Antibody side chains against a RelE/ParE family toxin

A lysine on a strand near the target's N-terminus sat surrounded by antibody side chains, with tyrosines against it and an aspartate meeting its charge. The target was a type II toxin-antitoxin system RelE/ParE family toxin from the DPANN group, and the binder was an antibody Fv. All structures and binding outcomes here were computed, and no affinity was measured.

Target sequence: MGVYKLIFDEVMIKQLKKIGKKTDLKNIVSKMLDKIEALGPDAGDLLDSRLKIYEMKMMHPPLRLYYKIVESKKEAYVFEYEMKTSEGKQQRTIDYIRDKMKSSES

Starting design: VH: QVQLVQSGAEVKKPGSSVKVSCKASGGSISNGNVNWVRQAPGQGLEWMGGIVTLLDKTNYAQKFQGRVTITADKSTSTAYMELSSLRSEDTAVYYCARVPGEYWRPVYGMDVWGQGTTVTVSS VL: QSVLTQPPSASGTPGQRVTISCSGSSSNIGRNYVNWYQQLPGTAPKLLIYDNNERPSGVPDRFSGSKSGTSASLAISGLQSEDEADYYCAAKEGSTPQLVFGGGIKLTVL

Numbering runs sequentially along each chain, which makes that lysine the target's Lys5. Nearby, CDR-H3 formed backbone hydrogen bonds with target Leu6 and Phe8, while VH Arg105 paired with Asp34 and Glu37 on a target helix. Each candidate was built on the best design so far, the working design, and compared with it.

The first candidate combined VH Glu102Val/VL Tyr33Trp. The glutamate had rested against target Ile7 and shared a backbone hydrogen bond with Phe8, while the tyrosine had touched Lys5 and bonded to the backbone of Lys73. Predicted binding was stronger, and both swaps were kept. Valine preserved the backbone bond and met target Ile13, and tryptophan spread across Val3, Tyr4, Lys5 and Lys74. A nonpolar residue among isoleucines and a broader ring could each have helped, but neither was tested alone.

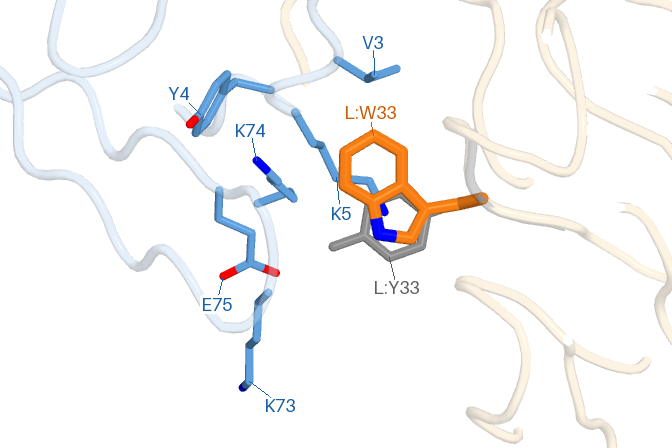
VL Tyr33Trp near target Val3, Tyr4, Lys5, Lys73 and Lys74, with the old side chain gray, the new one orange and target residues blue. These views use one predicted model apiece and draw its polar contacts as dashes; the description keeps to bonds found in a majority of the models.

Next came VL Lys92Arg, in CDR-L3. This lysine had paired with target Glu37 at the start but held no lasting contact in the working design. The candidate was predicted to bind far better and became the working design. Arginine restored the salt bridge to Glu37, probably because its longer reach and broad guanidinium group engaged the carboxylate more easily.

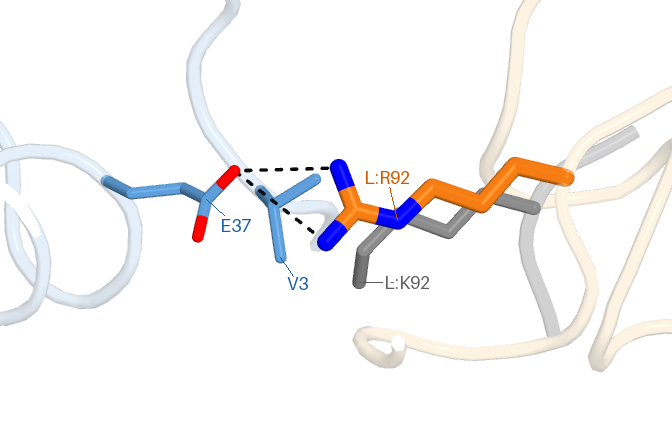
VL Lys92Arg beside target Val3 and Glu37.

VL Asp51Leu replaced the CDR-L2 aspartate that formed a salt bridge with target Lys5. It scored far below the working design and was dropped. The complex could not be modelled reliably, leaving no new contacts to read. Leucine is close to aspartate in size but uncharged, so it likely left the enclosed lysine without a countercharge.

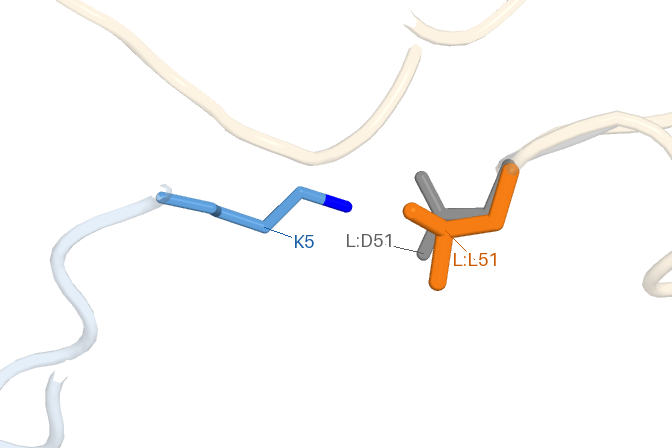
VL Asp51Leu laid onto the earlier design's pose, with target Lys5.

In VH Ser30Asn/Tyr108Arg, the CDR-H1 serine had only grazed target Lys17, whereas the CDR-H3 tyrosine had lain against Lys5. Predicted binding was much weaker, and the working design stood. No trustworthy arrangement of the complex emerged. A positive arginine beside Lys5 was a plausible cause, though its effect could not be separated from the asparagine's.

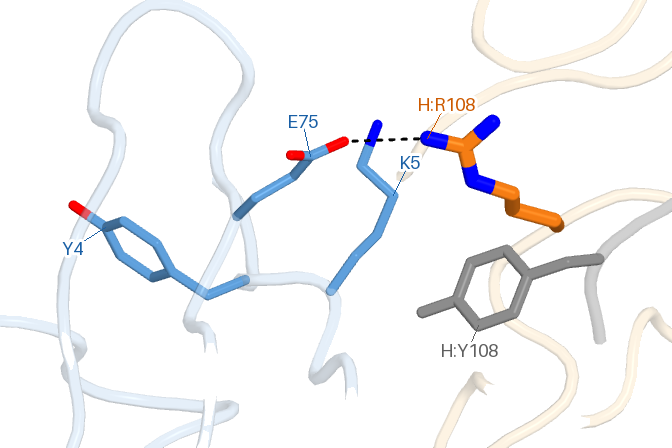
VH Tyr108Arg with target Tyr4, Lys5 and Glu75.

VL Asp51Tyr/Ser95Phe changed the acidic partner of target Lys5 along with a CDR-L3 serine that brushed Val3. This pair heavily underperformed in silico and was set aside. Its placement on the target was uncertain. Losing the salt bridge would explain both this result and the one with leucine, although the phenylalanine may also have contributed.

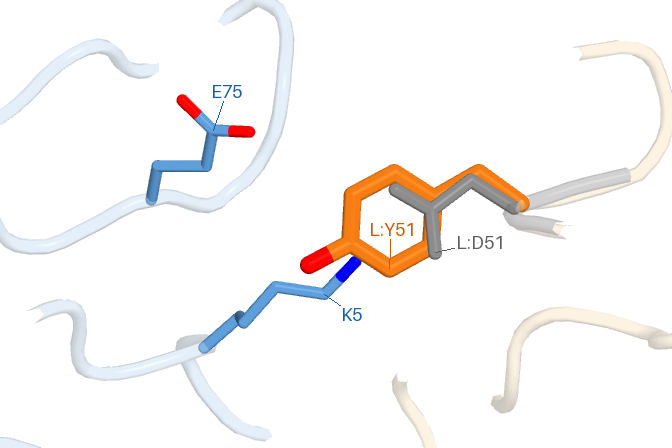
VL Asp51Tyr overlaid on the earlier design's pose, with target Lys5 and Glu75.

Another candidate carried VH Pro100Glu/VL Ser95Phe. The CDR-H3 proline had no consistent contact with the target, and the serine lay at the fringe of target Val3. The pair was predicted to bind far worse, so neither swap stayed. Phenylalanine settled against target Val3 and Ala38, while glutamate found no steady partner. Elsewhere, VH Val102 lost its backbone bond to target Phe8, VH Leu54 shifted from Leu16 to Ile13, and VH Leu55 moved from Lys26 to Leu16. Removing the proline may have loosened the loop, or the new ring may have nudged the antibody out of position.

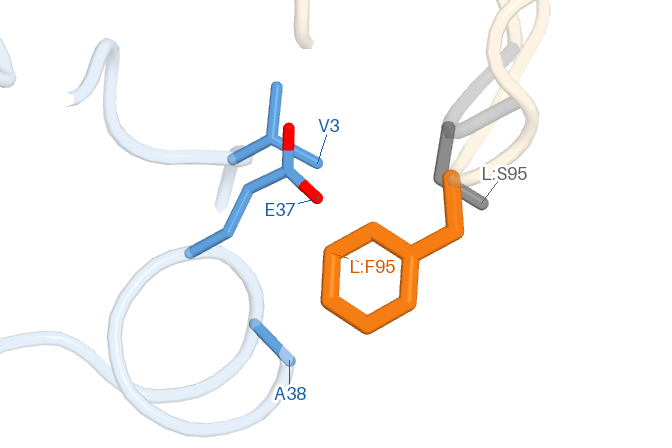
VL Ser95Phe near target Val3, Glu37 and Ala38.

VH Leu55Val shortened a CDR-H2 side chain that leaned on target Lys26 in the working design. It outperformed that design in silico and was carried forward. Valine touched the same lysine, so the contacts did not explain the gain. Its smaller, less flexible side chain may have fitted more easily against the helix.

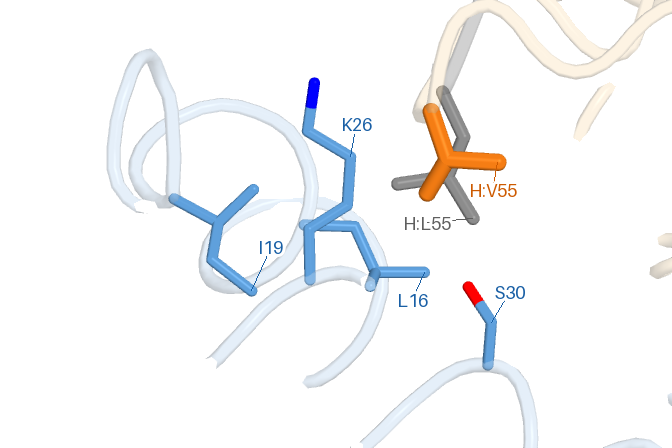
VH Leu55Val among target Leu16, Ile19, Lys26 and Ser30.

VH Val102Ile added a carbon to the residue whose backbone bonded with target Phe8. Predicted binding was essentially unchanged, and valine stayed. Isoleucine kept the bond and added contact with target Ile7 and Ile13. That this brought no clear benefit suggested a small branched side chain was already enough.

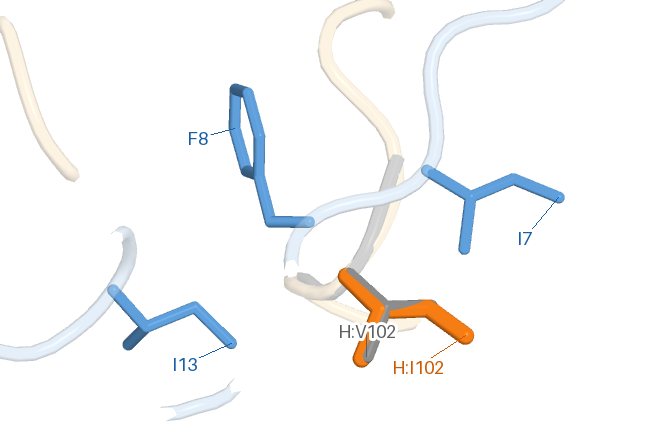
VH Val102Ile with target Ile7, Phe8 and Ile13.

With VH Tyr108Ser, the ring lying against target Lys5 gave way to a small polar side chain. The candidate scored far below the working design and was discarded. No dependable model of the complex resulted. Because this swap came alone, it pointed to the tyrosine itself, whose ring probably supported the hydrocarbon stem of Lys5 in a way serine could not.

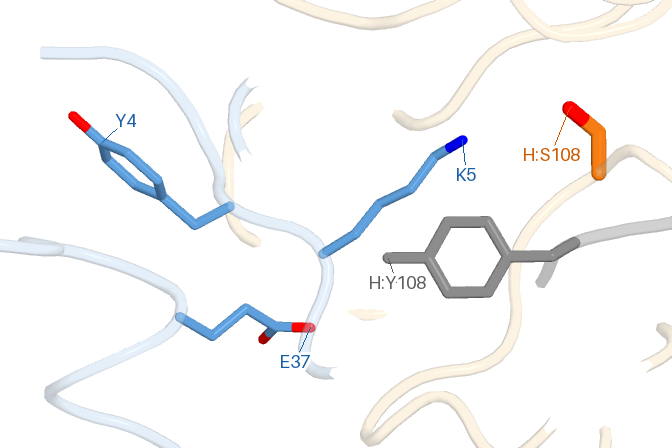
VH Tyr108Ser beside target Tyr4, Lys5 and Glu37.

VH Val55Lys put a long, charged side chain where valine had met target Lys26. Predicted binding became much weaker, and valine was retained. The new lysine only skimmed target Lys26, Ser30 and Asp34. VH Asn31 also lost its hydrogen bond to target Lys17, although VH Val102 gained contact with Ile13. Poorer packing and repulsion from Lys26 were the likely costs, with no salt bridge to Asp34 to offset them.

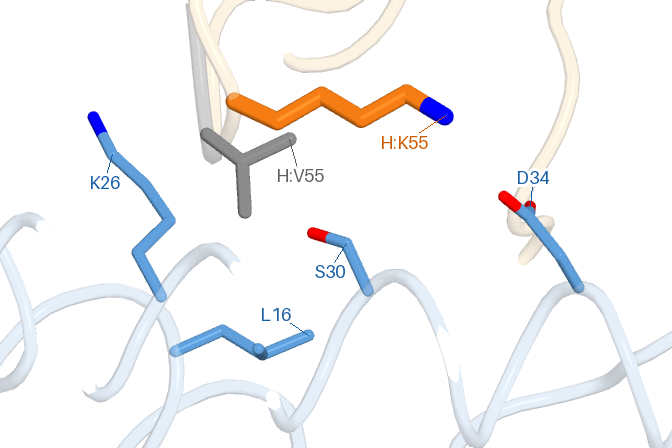
VH Val55Lys among target Leu16, Lys26, Ser30 and Asp34.

VH Gly101Phe/Tyr108Trp enlarged two CDR-H3 residues. The glycine had made glancing contact with target Phe8 and Ile13, and the tyrosine had flanked Lys5. The candidate underperformed by a wide margin in silico and went no further. Phenylalanine pressed against Ile13 and tryptophan still met Lys5, so the contacts offered no clear explanation. The loop may have needed glycine's backbone freedom, or either ring may have been too bulky.

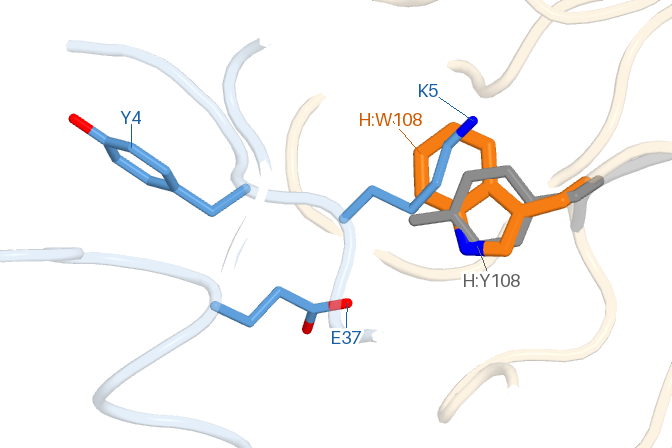
VH Tyr108Trp near target Tyr4, Lys5 and Glu37.

In CDR-L1, VL Arg31Leu replaced an arginine that rested on target Gly2. The candidate scored about level with the working design, which remained in place. Leucine made only faint contact with target Met1 and Gly2, suggesting that neither the arginine's charge nor its packing mattered much at the tip of the target chain.

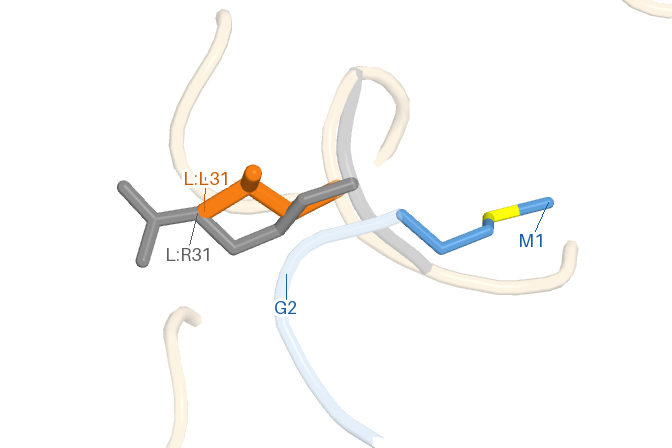
VL Arg31Leu with target Met1 and Gly2.

VL Ser95Gln lengthened the serine that just reached target Val3. It was predicted to bind about as well as the working design and was not adopted. Glutamine made fuller contact with Val3, apparently to little effect. The position therefore seemed to have room for a larger, flexible side chain, while the effect of phenylalanine alone remained unknown.

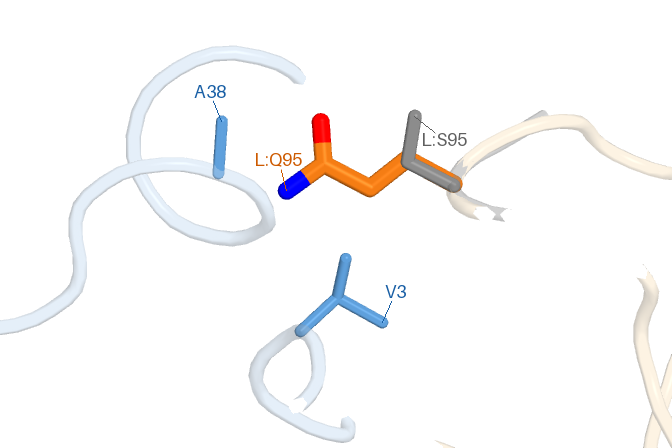
VL Ser95Gln beside target Val3 and Ala38.

VH Trp104Val changed a CDR-H3 residue that nestled against target Leu6, Phe8, Ser30 and Leu33, with a backbone hydrogen bond to Leu6 and a further hydrogen bond to Asp34. Predicted binding was far weaker, and tryptophan stayed. The antibody could no longer be placed with confidence. Valine was presumably too small to fill the space between strand and helix, and its side chain could not donate a hydrogen bond.

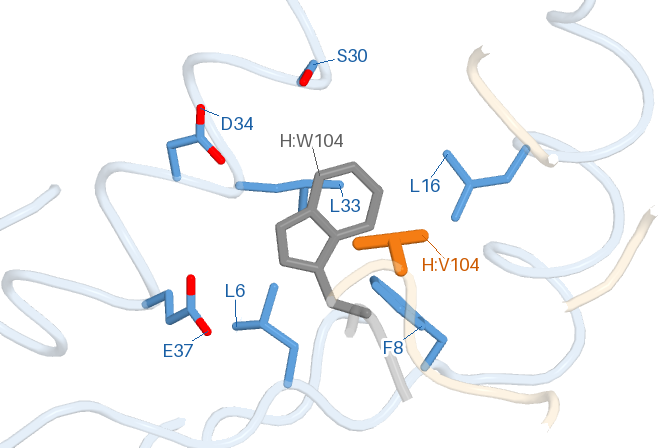
VH Trp104Val among target Leu6, Phe8, Ser30, Leu33 and Asp34.

VL Arg31Tyr put an aromatic ring in place of the arginine against target Gly2. In silico it performed much like the working design, so arginine was kept. Tyrosine covered target Met1 as well as Gly2. With charged, aliphatic and aromatic residues all faring alike, this position appeared to contribute little.

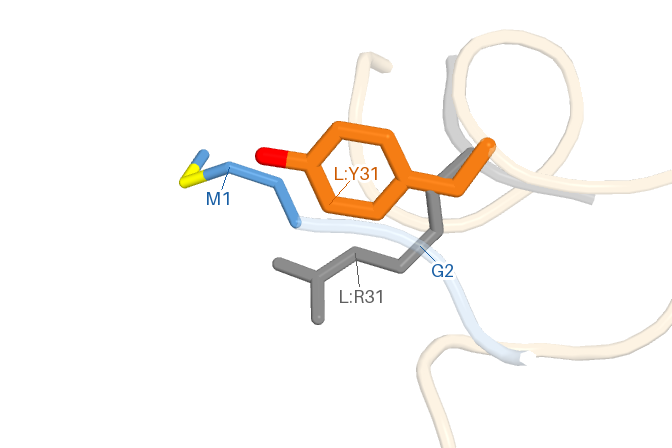
VL Arg31Tyr next to target Met1 and Gly2.

The best design overall carried VH Leu55Val/Glu102Val and VL Tyr33Trp/Lys92Arg. It was predicted to bind far better than the starting antibody, and its interface was modelled with confidence.

Final design: VH: QVQLVQSGAEVKKPGSSVKVSCKASGGSISNGNVNWVRQAPGQGLEWMGGIVTLVDKTNYAQKFQGRVTITADKSTSTAYMELSSLRSEDTAVYYCARVPGVYWRPVYGMDVWGQGTTVTVSS VL: QSVLTQPPSASGTPGQRVTISCSGSSSNIGRNWVNWYQQLPGTAPKLLIYDNNERPSGVPDRFSGSKSGTSASLAISGLQSEDEADYYCAAREGSTPQLVFGGGIKLTVL

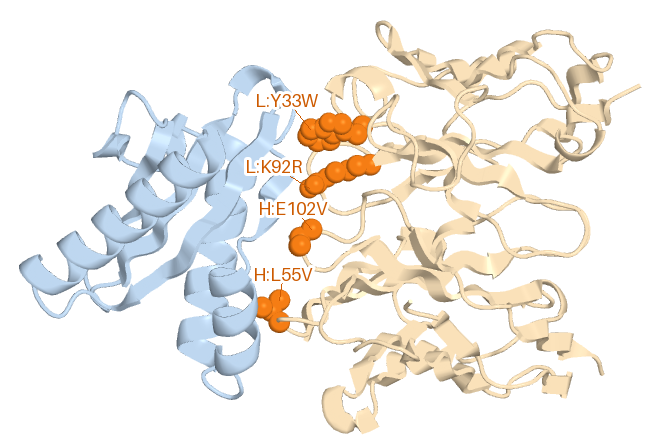
The whole final complex, with the target pale blue, the binder pale orange and side chains that differ from the start as orange spheres.

The predictions favored a binder that held CDR-H3 along the target's strand through backbone hydrogen bonds, with a large aromatic, VH Trp104, between strand and helix. Around target Lys5, they favored an acid at VL 51 and a tyrosine at VH 108, accompanied by the unvaried VH Tyr103. The target's acidic patch at Asp34 and Glu37 suited arginine, present throughout at VH 105 and much preferred to lysine at VL 92. A compact valine did best at VH 55, while valine at VH 102 and tryptophan at VL 33 were favored as a pair.

The predictions argued against removing the charge at VL 51, shrinking the rings at VH 104 or VH 108, and setting a lysine opposite target Lys26. Changes to VH Pro100 and Gly101 also called for caution, though each was tried only alongside another swap. Extra contact from VL 31 or VL 95, or from isoleucine at VH 102, brought no predicted gain.